# Sequence changes in a minibinder directed at AlpA

A tryptophan in a loop was the most distinctive residue of the largely helical site on the target, the prophage CP4-57 regulatory protein AlpA from Enterobacterales. All structures and effects on binding described here were computed predictions, not laboratory measurements.

Target sequence: MIETFDDFLSETVPDGFGGMSERRYVWSHLRIEQARKVWLAAQRAAKANRQQTEATFDATRFMGYEEMEKRLNKSRTTIWRMIKKGEFPKPKVTKGGLFLGWSEESYNRWVELQNN

Starting binder sequence: SESELQKTYNMLEVVLFQLEELLDEADDKKSKKALKKAIKKVRKEMKKIKDDGEYVNFNATVLDVLRILMA

Co-folded model of the target and the binder:
Amino acid sequence: MIETFDDFLSETVPDGFGGMSERRYVWSHLRIEQARKVWLAAQRAAKANRQQTEATFDATRFMGYEEMEKRLNKSRTTIWRMIKKGEFPKPKVTKGGLFLGWSEESYNRWVELQNN
Amino acid sequence: SESELQKTYNMLEVVLFQLEELLDEADDKKSKKALKKAIKKVRKEMKKIKDDGEYVNFNATVLDVLRILMA
């Protein structure tokens, strides 16, 4: 099992020249950093999950992307772009990286602002 | 358990959010193609949990995503 991102980068893969090289040497810094960000997000989510078993959290009061897609009649990609443009509120994520989503209150406030 | 399924789903949503942010920031075709494939993989695993109640291995899914991004 790969335990660290360095272990992942140390795996040998086809290098495009008929040989095998460590992943870290095959790909640009940009591609490596994209993968690193995903790895770090995954590690934070796993850590927050372990810690969240002790935290109070009202899951029935938060909506995920699936529910929000239905309410807005928009794709996840569209909702993400609206968030980035400041046109829709950011979902709540804990300091540790646990995704919570949107509260009913947060959604209703946004809806009221759209009607003005 | 149902609690473990929910925890795995929530963790995958964090990964999905990060992938979607990276896709929005990407400006080259190879990165965009890889990110779209990775998003599709994560969404497929999330549907297994939601639609079928199937256990999904989070760590294995993350490794598959990383391999897609650096394929």

In the starting model, helices 1 and 3 of the 71-residue binder lay along the target helix spanning R31 to N49, with the binder's C terminus beside the target tryptophan, W27. Each trial modified the best design up to that point, termed the parent sequence.

Trial 1. L63V was predicted to be neutral, and the parent sequence was retained. Leucine and valine at this helix 3 position both rested against target I2, suggesting that the shorter side chain sufficed for this hydrophobic contact.

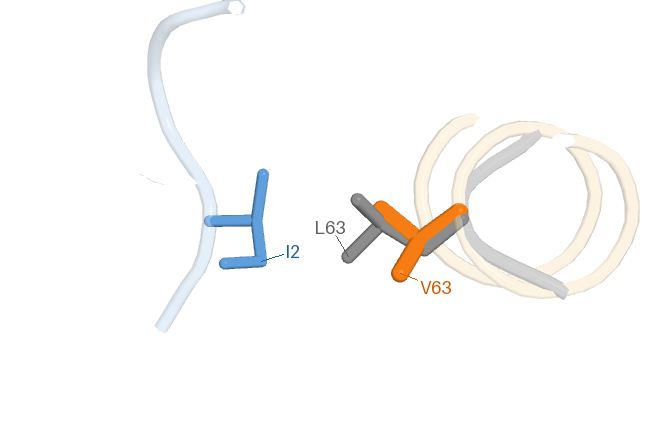
Binder change L63V beside target I2, with the old side chain in gray, the new one in orange and the target residue in blue. Throughout, dashed lines are the polar contacts of just the one model drawn; the description keeps to bonds found in a majority of the models.

Trial 2. With N10S and L22A, both in helix 1, predicted affinity decreased sharply, and the pair was discarded. Position 10 only grazed target L98 and F99 in either form. Binder L22 had packed against target Q34 and K37, whereas alanine made no stable contact. That loss was the likelier cause, although this trial did not separate the changes.

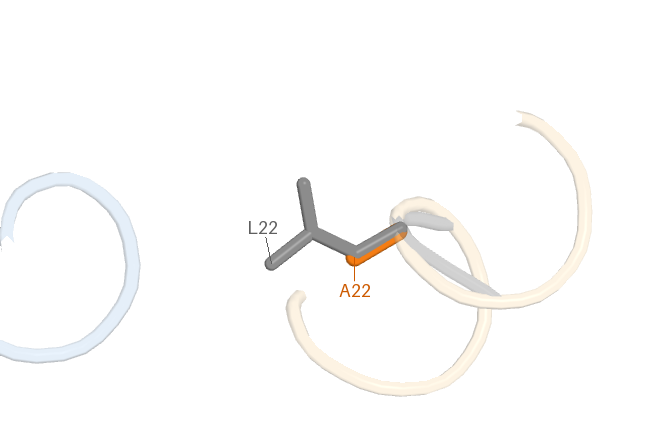
Binder change L22A, with no target residue near enough to be drawn.

Trial 3. V65W in helix 3 and M70Y in the C-terminal loop were together predicted to be strongly deleterious and were not kept. Binder V65 had lightly touched target V38, while M70 had nestled among target F8, L9, R23, W27, I32 and A35. The variant could not be placed reliably on the target, so crowding by either aromatic side chain remained a conjecture.

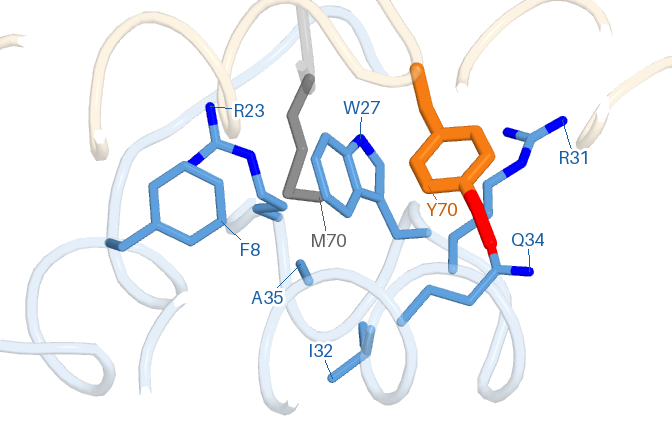
Binder change M70Y with target F8, R23, W27, R31, I32, Q34 and A35.

Trial 4. K7Q and F17D, in helix 1, increased predicted affinity and gave a new parent sequence. Glutamine preserved the lysine's contact with target N49 and added a hydrogen bond to target T53. Aspartate gave up the phenylalanine's packing against target Y65, W80 and P91, so that patch appeared dispensable. Either change could have produced the gain.

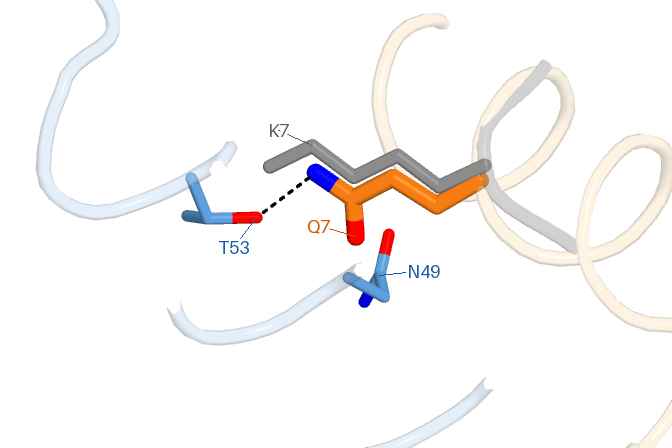
Binder change K7Q with target N49 and T53.

Trial 5. E13Q and Q18M left predicted affinity essentially unchanged, and the parent sequence stood. Position 13 of helix 1 had no consistent target partner before or after. Methionine at position 18 met the same target residues as glutamine: K37, V38 and A41.

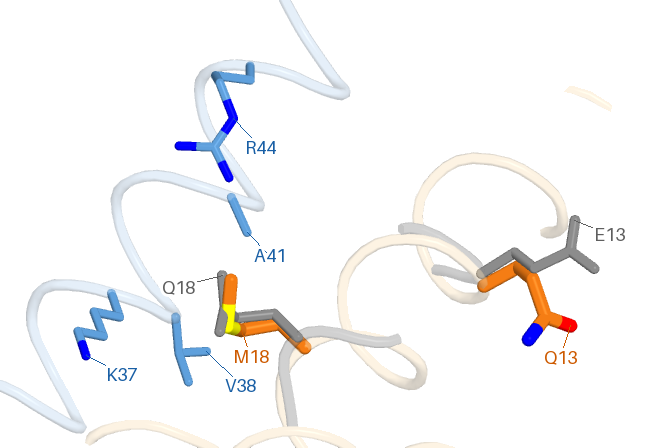
Binder changes Q18M and E13Q with target K37, V38, A41 and R44.

Trial 6. Q18M combined with L35F was predicted to be beneficial, and both entered the parent sequence. Binder M18 again lay against target K37, V38 and A41. In helix 2, phenylalanine packed against target Q34, which leucine had scarcely reached, and binder S31 moved its hydrogen bond from Q34 to target R31. Given trial 5, the larger ring probably supplied the gain, though L35F was not tested alone.

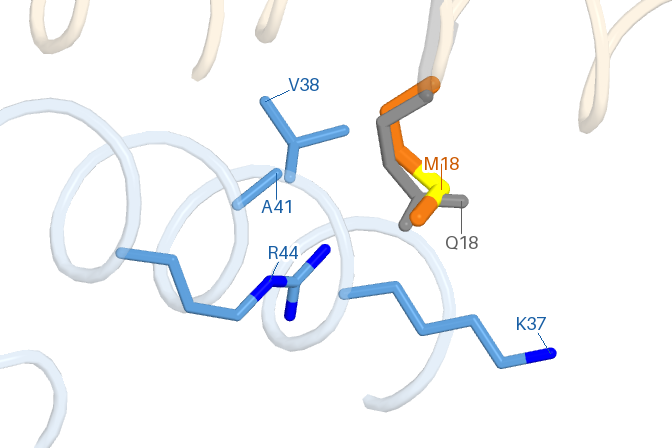
Binder change Q18M with target K37, V38, A41 and R44.

Trial 7. M11I, in helix 1, decreased predicted affinity and was rejected. Methionine had spanned target A45, A46 and N49; isoleucine exchanged N49 for target A42, and the binder shifted. Branching close to the backbone may have fitted poorly against this alanine-rich surface.

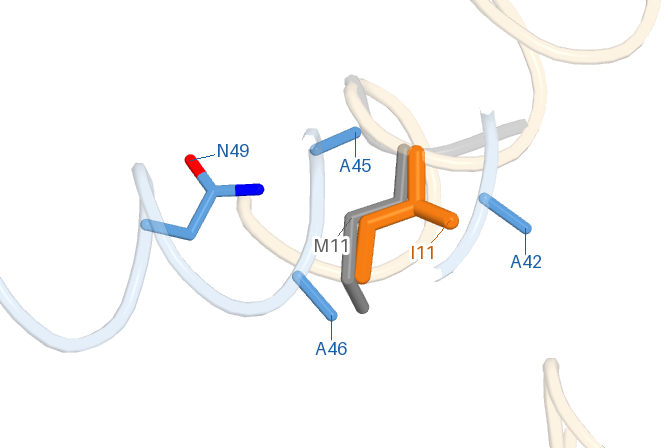
Binder change M11I with target A42, A45, A46 and N49.

Trial 8. R67W, in helix 3, was predicted to be highly deleterious and was dropped. Arginine had formed a salt bridge with target E11, despite the nearby positive charge of target R23. Tryptophan only brushed these two residues, and the binder moved. Loss of the charge pair, added bulk or both could have been responsible.

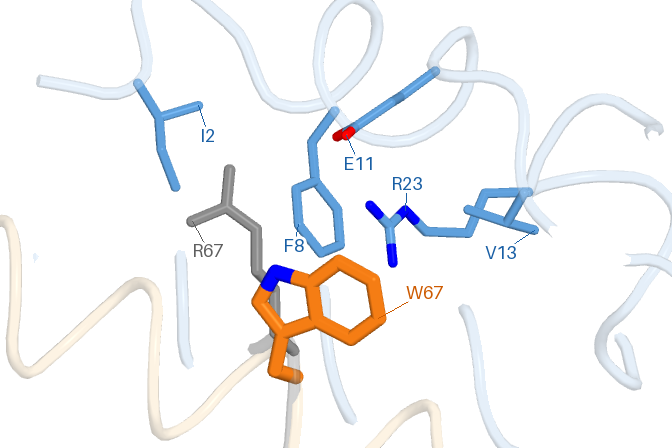
Binder change R67W with target I2, F8, E11, V13 and R23.

Trial 9. L22A alone caused a large decrease in predicted affinity, leaving the parent sequence in place. Leucine had rested on target Q34, and the alanine variant yielded no trustworthy binding arrangement. Together with trial 2, this suggested that leucine's reach helped to seat this end of helix 1.

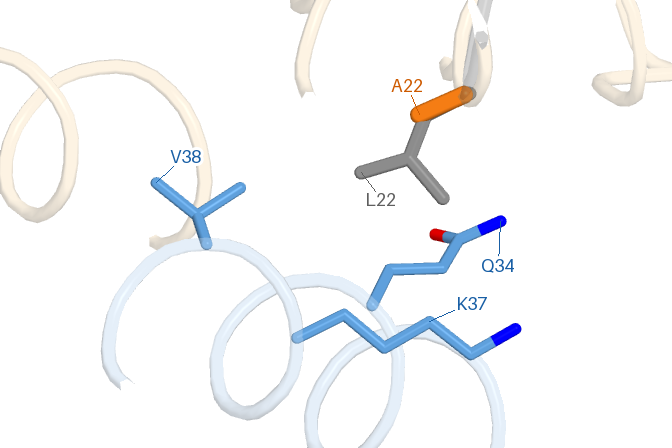
Binder change L22A with target Q34, K37 and V38.

Trial 10. For M70W, predicted affinity decreased steeply, and the change was not adopted. Methionine had occupied a pocket formed by target F8, L9, R23, W27, R31, I32 and A35. In a shifted complex, tryptophan contacted target V26, W27 and R31 instead. The rigid indole was probably too large for a space that accepted a flexible chain.

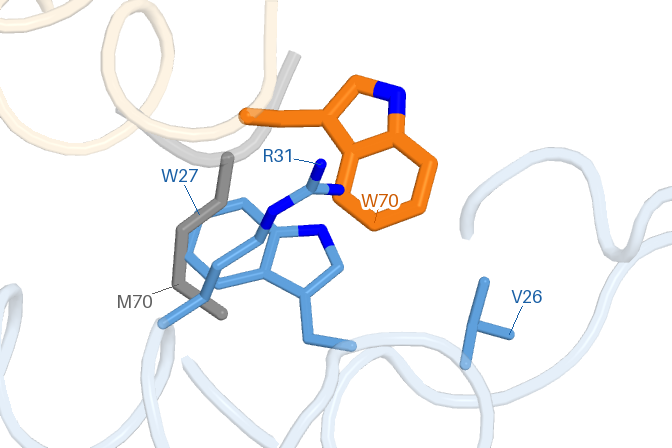
Binder change M70W with target V26, W27 and R31.

Trial 11. A71P, at the C terminus, was predicted to be beneficial and was carried into the parent sequence. Alanine had hardly touched target W27. Proline packed against it and took over the backbone hydrogen bond previously made by binder M70. Proline rings often sit well against aromatic faces, and the restricted backbone may also have steadied the terminus.

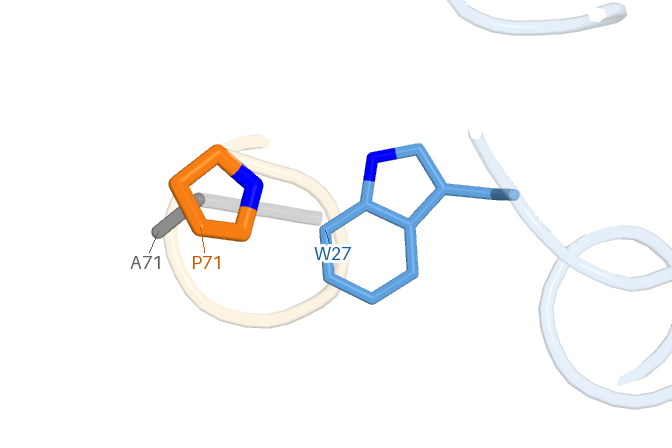
Binder change A71P with target W27.

Trial 12. Q7S with V62Y was predicted to be neutral, so neither was kept. Serine formed a hydrogen bond to target N49 in place of glutamine's bond to target T53. In helix 3, tyrosine retained valine's contact with target A42, reached target W39 and hydrogen-bonded to target Q43. The added contacts brought no net gain, though opposing effects could have cancelled.

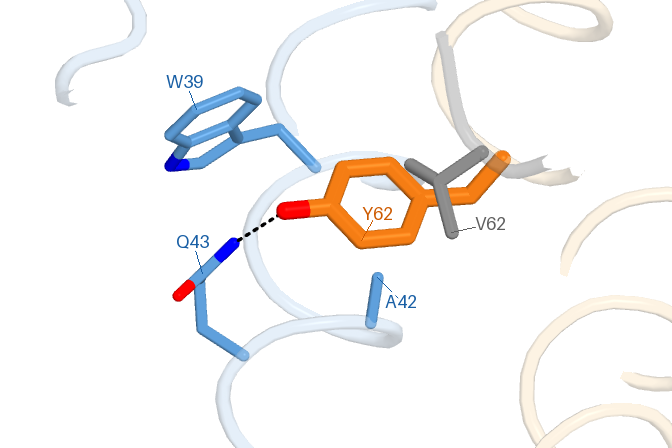
Binder change V62Y with target W39, A42 and Q43.

Trial 13. Q6A and Y9S had little effect on predicted affinity, and the parent sequence remained. Neither helix 1 position engaged the target consistently with its old or new side chain, which probably explained the tolerance.

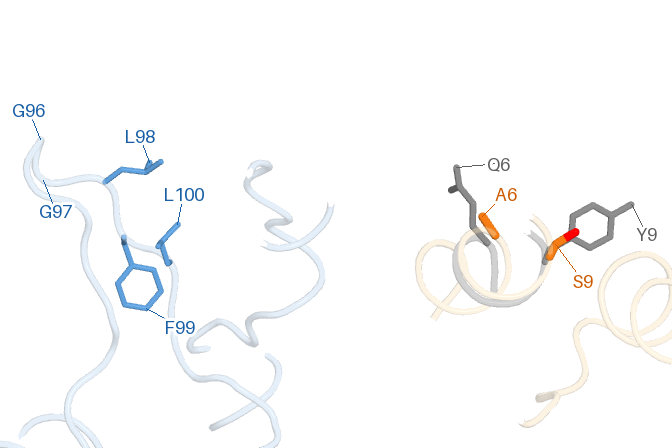
Binder changes Y9S and Q6A with target G96, G97, L98, F99 and L100.

Trial 14. The pair G53D and E54Q was predicted to be neutral and was set aside. Both lay in the loop between helices 2 and 3 and lacked lasting target contacts before and after. Moving the negative charge along this loop apparently mattered little.

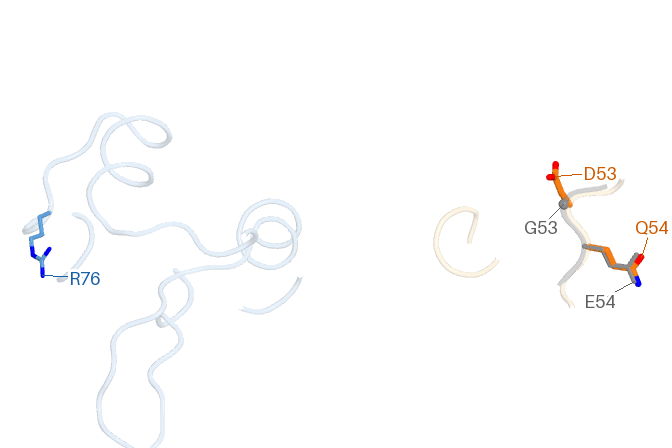
Binder changes G53D and E54Q with target R76.

Trial 15. After Q6L and V62S, predicted affinity stayed about level, and the parent sequence was kept. Position 6 still had no stable partner, while serine retained only a trace of valine's packing on target A42. As in trial 12, position 62 seemed permissive.

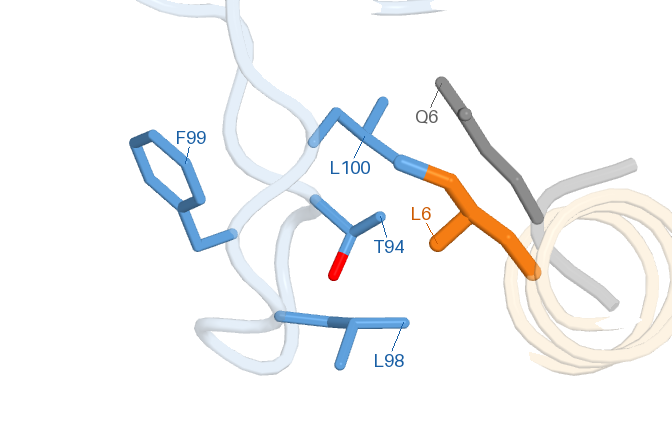
Binder change Q6L with target T94, L98, F99 and L100.

Trial 16. Q6A on its own was predicted to be neutral and was not carried forward. Glutamine had made no persistent contact and alanine merely grazed target L98, consistent with a position peripheral to the interface.

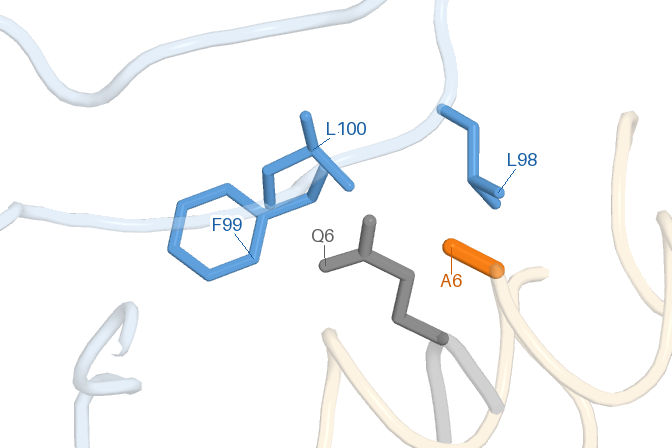
Binder change Q6A with target L98, F99 and L100.

Trial 17. M11A and M70A together left predicted affinity much the same, and the parent sequence held. Binder A11 only skimmed target A45 and N49. Binder A70 lost much of methionine's pocket packing but still touched target R23 and W27 and kept the backbone hydrogen bond to R23. New hydrogen bonds between binder Q7 and target N49 may have compensated, but the contacts did not fully explain this tolerance.

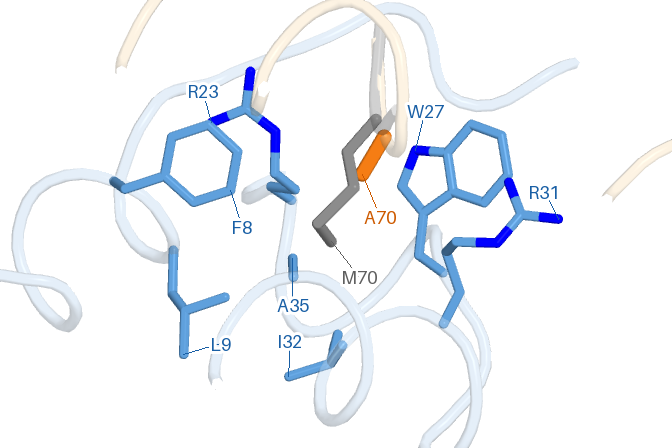
Binder change M70A with target F8, L9, R23, W27, R31, I32 and A35.

Trial 18. P71Y greatly decreased predicted affinity and was rejected. Tyrosine made only glancing contact with target W27, and the backbone hydrogen bond to that residue reverted to binder M70. A larger aromatic ring apparently could not reproduce proline's close fit.

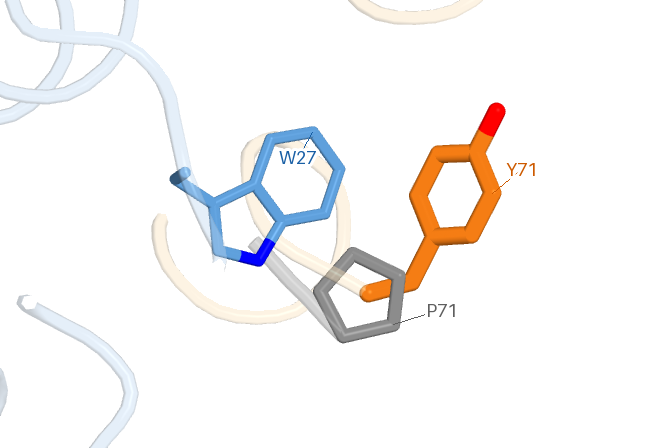
Binder change P71Y with target W27.

Trial 19. M11L with P71D was predicted to be severely deleterious, and both were discarded. Leucine kept contact with target A45 and A46 but lost N49. Aspartate scarcely met target W27, and binder M70 lost its backbone hydrogen bond to target R23. Trial 18 pointed to the removal of proline as a likely cause, without excluding a contribution from M11L.

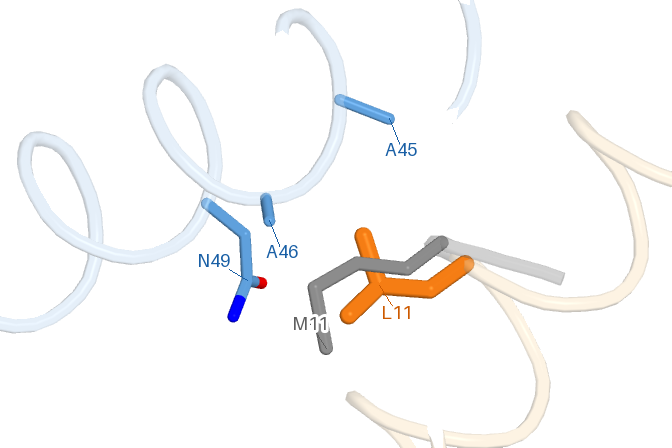
Binder change M11L with target A45, A46 and N49.

The best design overall arose in trial 11 and carried K7Q, F17D, Q18M, L35F and A71P. Its predicted affinity was far higher than that of the starting binder, and its interface was modelled with confidence.

Final binder sequence: SESELQQTYNMLEVVLDMLEELLDEADDKKSKKAFKKAIKKVRKEMKKIKDDGEYVNFNATVLDVLRILMP

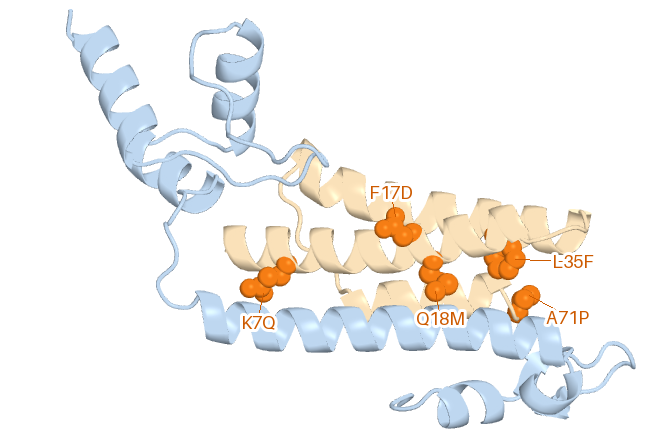
The final complex, with the target in pale blue, the binder in pale orange and side chains differing from the start as orange spheres.

The predictions favored a binder that covered the target helix with mostly hydrophobic side chains and also engaged the loop residues E11 and W27. Single changes gave the clearest support to binder L22 against target Q34, a positively charged R67 opposite target E11, and P71 against target W27. Binder Q7 hydrogen-bonding to target T53 and an aromatic F35 on target Q34 were favored only within pairs, alongside D17 and M18 respectively. Binder V14, V15, L19, F58 and L66 supplied further nonpolar packing but were never varied.

Binder positions 11 and 70 accommodated methionine or, in a joint change, alanine, so avoiding a poor fit seemed more important there than filling space. Positions 6, 9, 13, 53, 54, 62 and 63 tolerated the substitutions tried. The predictions disfavored shortening L22 to alanine, isoleucine at position 11, tryptophan at position 67, bulky aromatics at position 70, and replacement of the terminal proline.